User: The target is a GIY-YIG nuclease family protein from Eubacteriales, and the binder is an antibody Fv. How does the starting design sit?

Target: MYYTYILRCSDNSLYTGITADINRRMSEHFSQNEKCAKYTRTHKAAKLESVWISENRATASKLEYHIKQLTKKQKENIISDKSLALLNKIIPIGNYKYSDIELNIQSK

Starting design: VH: QVQLQQPGAELVMPGASVKLSCKASGYTFTDAFFHWVKQRPGEGLEWIGEIEYEEGLINDNQKFKGKATLTVDKSSSTAYMQLSSLTSEDSAVYYCAREDQEDELVYGMQYWGQGTSVTVSS VL: DIQMTQSPSSLSASLGGKVTITCKASQDVDGFLAWYQHKPGKGPRLLIHYAKNLLPGIPSRFSGSGSGRDYSFSISNLEPVDIATYYCLQLNGVQTFGAGTKLELK

Expert: All structures and effects here are predicted by a model, and real binding may differ. Binder residues are marked HC or LC and numbered sequentially along each chain; unmarked residues are the target's.

Acidic side chains meet basic ones: HC E50 and HC E99 pair with R57, HC E55 with R24, and HC D31 with R25. Along a target helix, HC Y107 rests on S61 and Y65 and hydrogen-bonds to E64, while the light chain covers K62 and Y65.

User: Explain whether HC L105S/V106I with LC F32L gains or loses affinity against this parent sequence.

Expert: Neither; predicted affinity is conserved. HC S105 replaces packing on K68 with a hydrogen bond, LC L32 keeps K62 but leaves S61, and HC Y107 loses its bond to E64. Gains and losses may cancel.

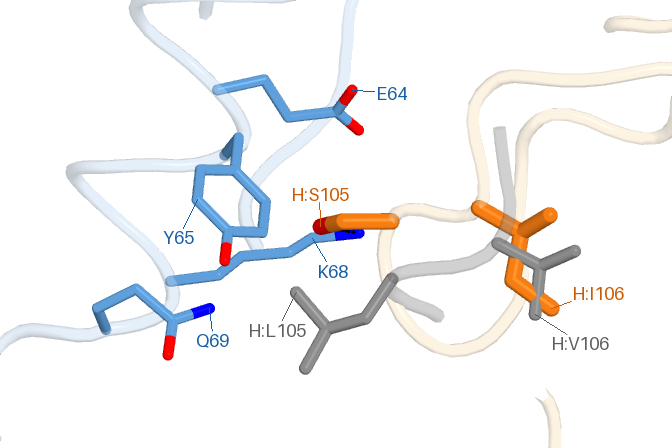
HC L105S/V106I near E64, Y65 and K68, with old side chains gray, new ones orange and target residues blue. Dashes in these pictures mark polar contacts in a single prediction; the discussion ignores those that don't recur across predictions.

User: Thinking about HC T28A/Y107E with LC Y50N. Worth it?

Expert: Probably not; predicted binding falls sharply, with no reliable pose. HC T28 has no steady contact, but both tyrosines pack on Y65, so losing their rings is the likely cause.

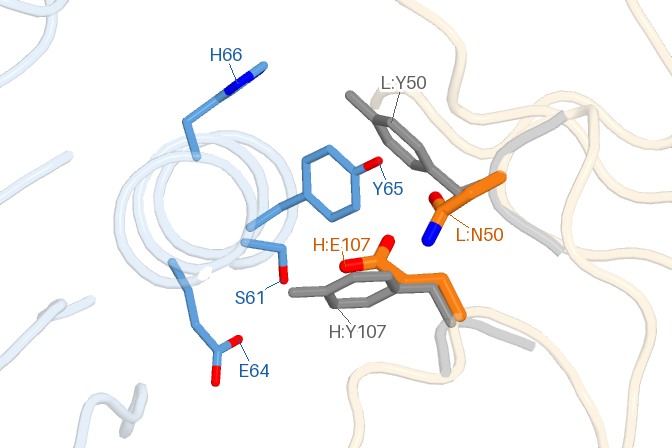
HC Y107E and LC Y50N near S61, E64 and Y65.

User: Is my colleague right that HC V106I alone binds more poorly?

Expert: No, predicted binding is comparable. Neither valine nor isoleucine steadily touches the target from this CDR-H3 position.

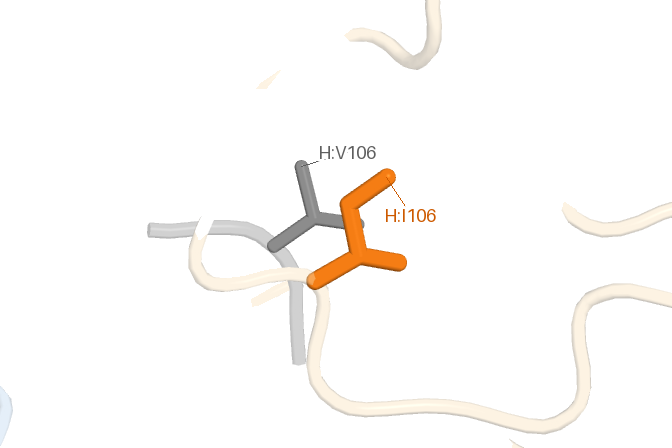
HC V106I, with no target residue close enough to draw.

User: Does HC E104Y/V106I with LC N92E gain or lose affinity?

Expert: It gains predicted affinity and becomes the parent sequence. In CDR-L3, LC E92 turns a hydrogen bond with K62 into a salt bridge. HC 104 goes from grazing K68 to grazing K38, and neighboring HC D103 gains a hydrogen bond to Y15. This mutant cannot apportion the credit.

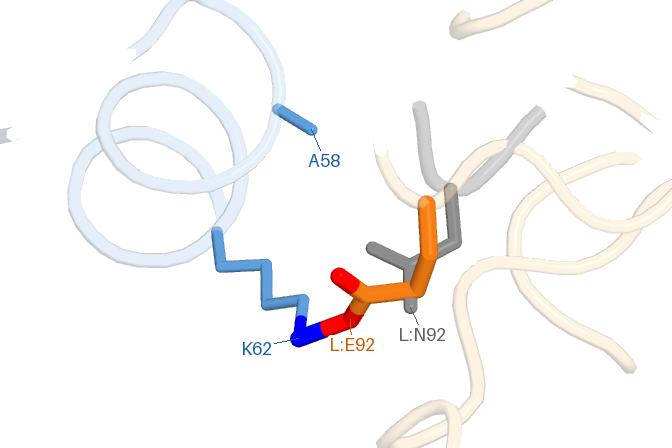
LC N92E near A58 and K62.

User: Is HC T30I/F33Y with LC N53L worth trying?

Expert: Probably not; binding is predicted to fall. HC I30 packs on K35, and HC Y33 keeps R57 while bonding to Y2. However, LC L53 trades a hydrogen bond to Y65 for packing, which may outweigh those additions.

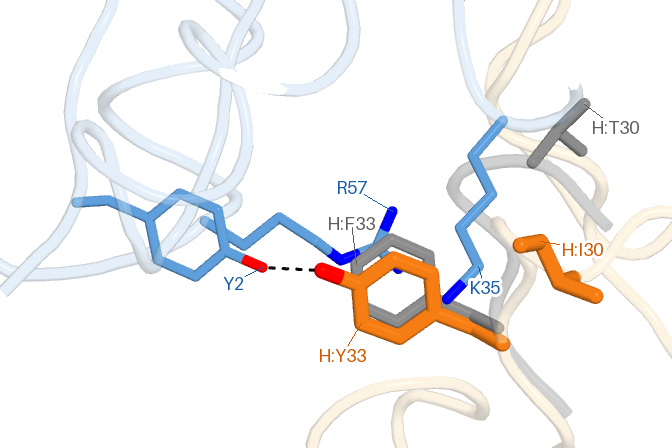
HC T30I/F33Y near Y2, K35 and R57.

User: My colleague expects weaker binding from HC D103H with LC N53V/E92L. True?

Expert: Yes, the predicted loss is large, and the placement becomes uncertain. The substitutions remove the aspartate bonded to Y15 and the Y39 backbone, the amide bonded to Y65, and the charge paired with K62. Any could matter.

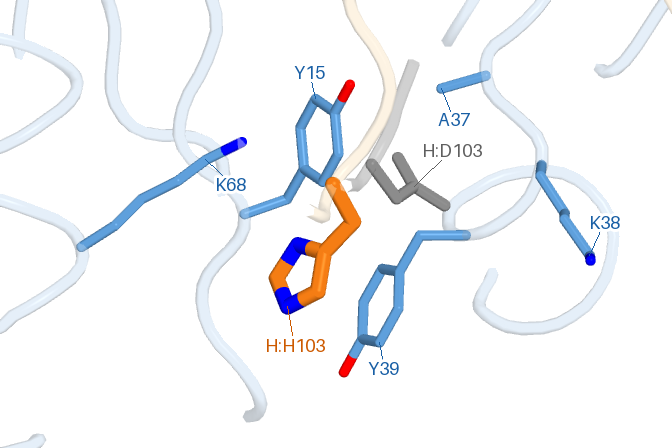
HC D103H near Y15, K38 and Y39.

User: Explain how affinity changes with HC F29M/Y107T and LC G93S.

Expert: It drops steeply in the prediction. None of the new residues holds a steady contact. HC F29 and LC G93 only brush the target, so I suspect HC T107, probably too short to replace tyrosine across S61, E64 and Y65.

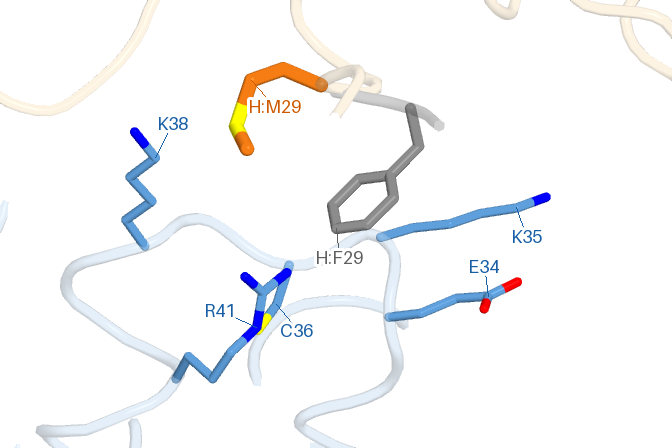
HC F29M near E34, C36 and R41.

User: Thinking about HC E50R/Y104R with LC L91F. Any good?

Expert: Probably not; far weaker binding is expected, and no dependable pose emerges. HC E50R turns the salt-bridge partner of R57 into a like charge, and HC Y104R adds positive charge near K38. Repulsion is plausible, though LC F91 also adds bulk near A58.

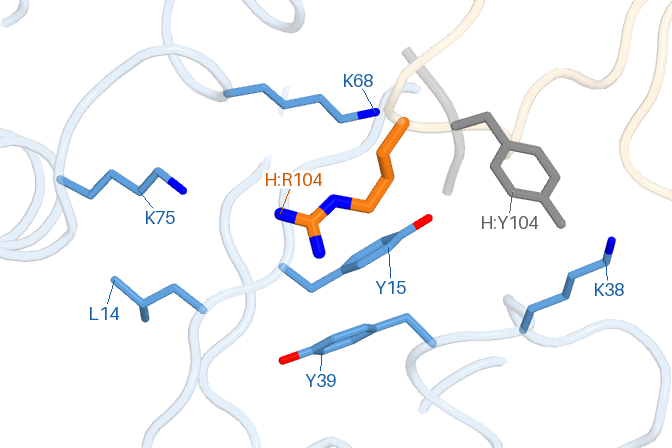
HC Y104R near K38, Y39 and K68.

User: Is it true that reverting with HC Y104E weakens binding?

Expert: Yes, in the prediction. Tyrosine only grazes K38 and glutamate makes no steady contact, so direct contacts explain little. HC Y107 loses its bond to the Y65 backbone, suggesting that HC Y104 helps position the loop.

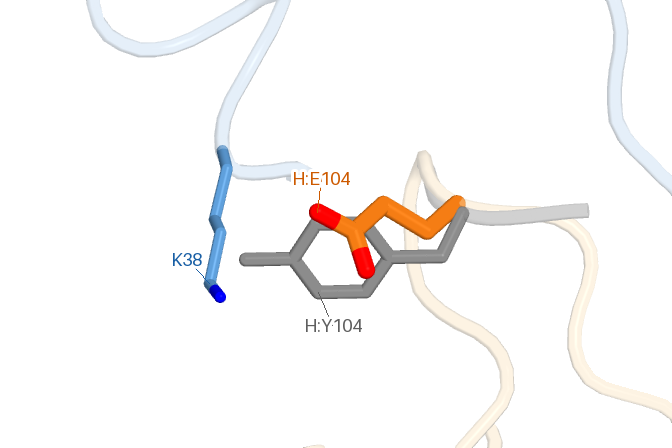
HC Y104E near K38.

User: Gain or loss for HC Q101R/Y104L with LC E92N?

Expert: A large predicted loss. HC R101 bonds to S61 and pairs with E64, but brings its charge close to R57. Meanwhile, HC L104 loses touch with K38, and LC N92 reduces the K62 salt bridge to a hydrogen bond.

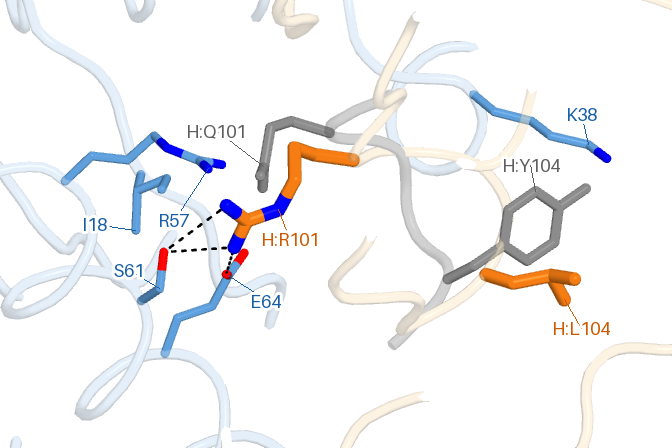
HC Q101R/Y104L near K38, R57, S61 and E64.

User: Would HC Q101T/Y107E with LC Y50S be worthwhile?

Expert: Probably not; modelled binding is far poorer, without a trustworthy pose. HC Q101 makes only light contacts, so the likelier problem is again stripping both rings from Y65. HC E107 could also repel E64.

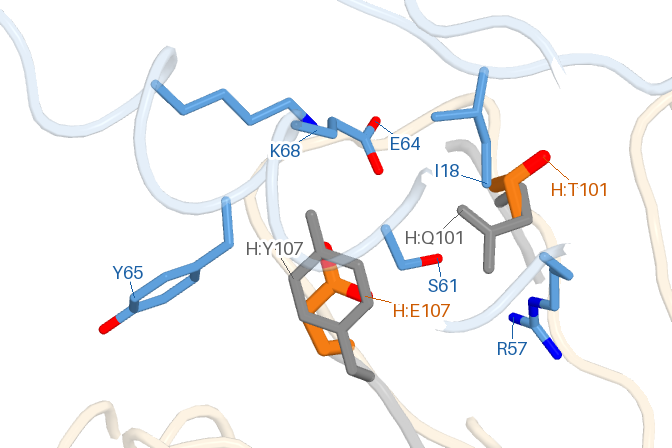
HC Q101T/Y107E near I18, E64 and Y65.

User: My colleague thinks HC H35E/E99Y with LC E92Y binds more poorly. Does it?

Expert: Yes, much more poorly, as computed. HC E35 gains a salt bridge to R57, but the tyrosines replace existing bridges to R57 and K62 with hydrogen bonds and packing. Those sites seem to prefer their acids.

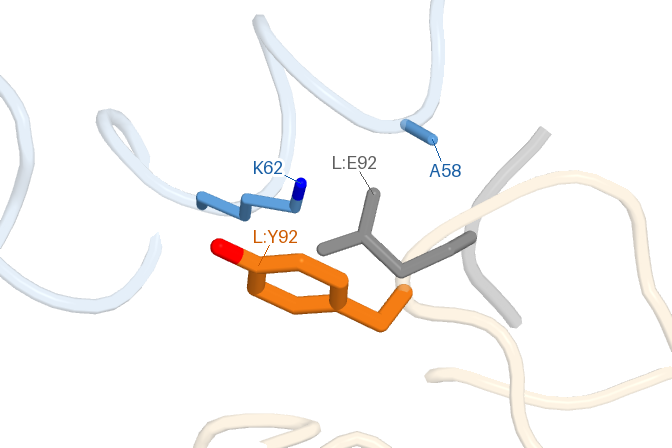
LC E92Y near A58 and K62.

User: Explain whether LC F32L alone gains or loses affinity.

Expert: It gains predicted affinity and is the new parent sequence. This CDR-L1 leucine keeps packing on A58 and K62 while giving up S61. A smaller hydrophobic group may fit the helix better, though the contacts do not show why. Its earlier neutral showing involved different companions and another parent sequence.

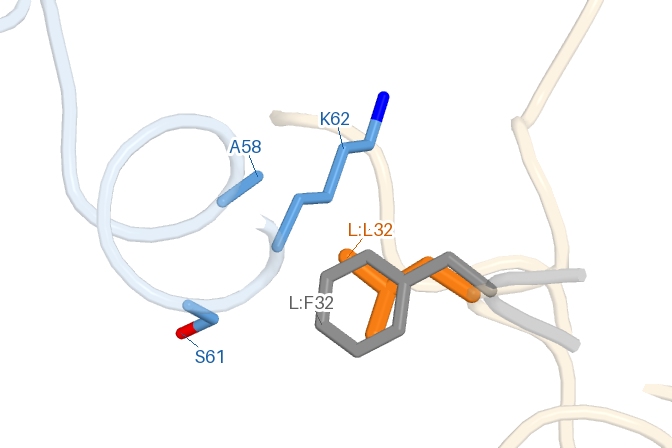
LC F32L near A58, S61 and K62.

User: Thinking about HC D31Y/Q101L with LC G31I. Worth it?

Expert: Probably not; predicted binding plunges, leaving the pose unresolved. HC D31 can no longer pair with R25, HC Q101 gives up a hydrogen bond to R57, and a branched side chain replaces LC G31. The culprit is unclear.

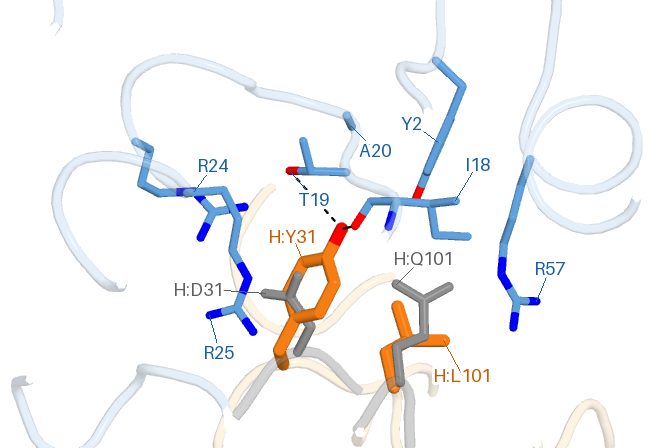
HC D31Y/Q101L near I18, R25 and R57.

User: Is my colleague right that LC G31I alone binds worse?

Expert: Yes, far worse in the model. Glycine has no steady contact; isoleucine packs on Y65, yet HC Y107 loses its bond to E64. The bulk may crowd this region or strain CDR-L1. This substitution could account for the previous mutant's loss.

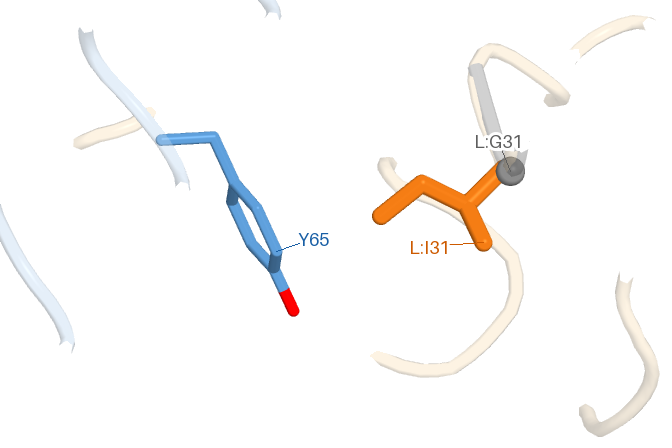
LC G31I near Y65.

User: Does HC D31Y/L105S with LC V29I gain or lose affinity?

Expert: A gain is predicted, making it the parent sequence. HC Y31 exchanges the R25 salt bridge for packing across R24, R25 and E28, plus a hydrogen bond to E28. HC S105 bonds to K68, which leucine only brushes. LC I29, like valine, scarcely touches K62, but LC D30 now bonds to H66. The individual contributions remain unknown.

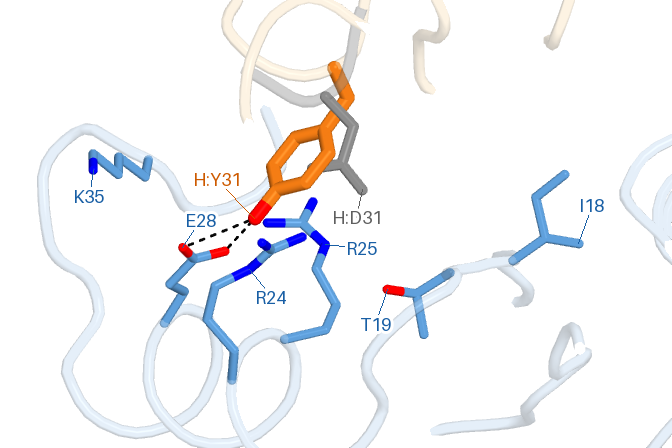
HC D31Y near R24, R25 and E28.

User: Is HC T28I with LC G31I/L55R worth making?

Expert: Probably not; predicted binding falls a long way. HC 28 and LC 55 have no steady contacts before or after. LC I31 again presses on Y65, the pose shifts, and HC S105 and HC Y107 lose their hydrogen bonds, consistent with crowding.

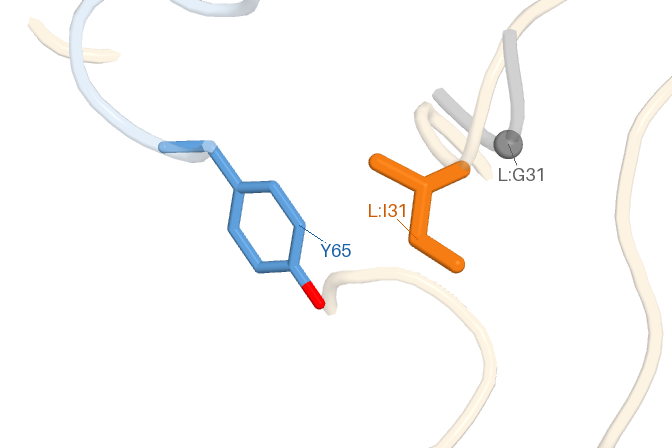
LC G31I near Y65.

User: Which design comes out best, and what does this target want?

Expert: The best carries HC D31Y/E104Y/L105S/V106I and LC V29I/F32L/N92E. It is predicted to bind far better than the start, with a confidently modelled interface.

Final design: VH: QVQLQQPGAELVMPGASVKLSCKASGYTFTYAFFHWVKQRPGEGLEWIGEIEYEEGLINDNQKFKGKATLTVDKSSSTAYMQLSSLTSEDSAVYYCAREDQEDYSIYGMQYWGQGTSVTVSS VL: DIQMTQSPSSLSASLGGKVTITCKASQDIDGLLAWYQHKPGKGPRLLIHYAKNLLPGIPSRFSGSGSGRDYSFSISNLEPVDIATYYCLQLEGVQTFGAGTKLELK

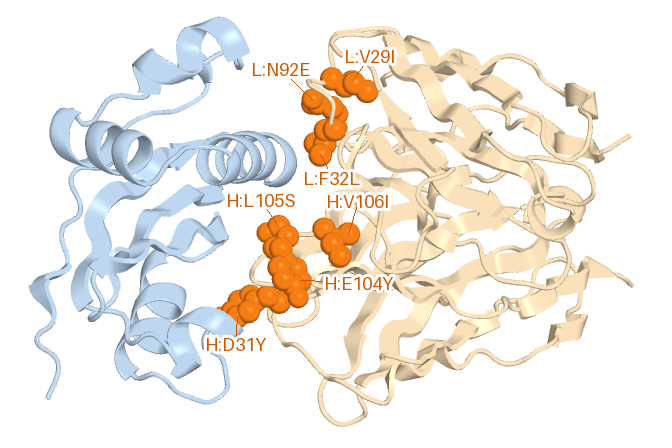
The final complex, with the target pale blue, the binder pale orange and changed side chains as orange spheres.

The predictions favor acids facing the target's basic residues: HC E50 and HC E99 at R57, and LC E92 at K62. HC E54 at K35 and HC E55 at R24 persist too, though untested. Around Y65, they favor the rings of HC Y107 and LC Y50 and a hydrogen-bonding LC N53. Evidence for these comes from combined substitutions, as it does for HC Y31 across R24, R25 and E28, and a small polar HC S105 at K68.

Single substitutions support leucine over phenylalanine at LC 32, tyrosine over glutamate at HC 104, and glycine over isoleucine at LC 31. The predictions argue against positive charge near R57, removing the rings around Y65, and adding bulk at LC 31, even when that creates a new contact.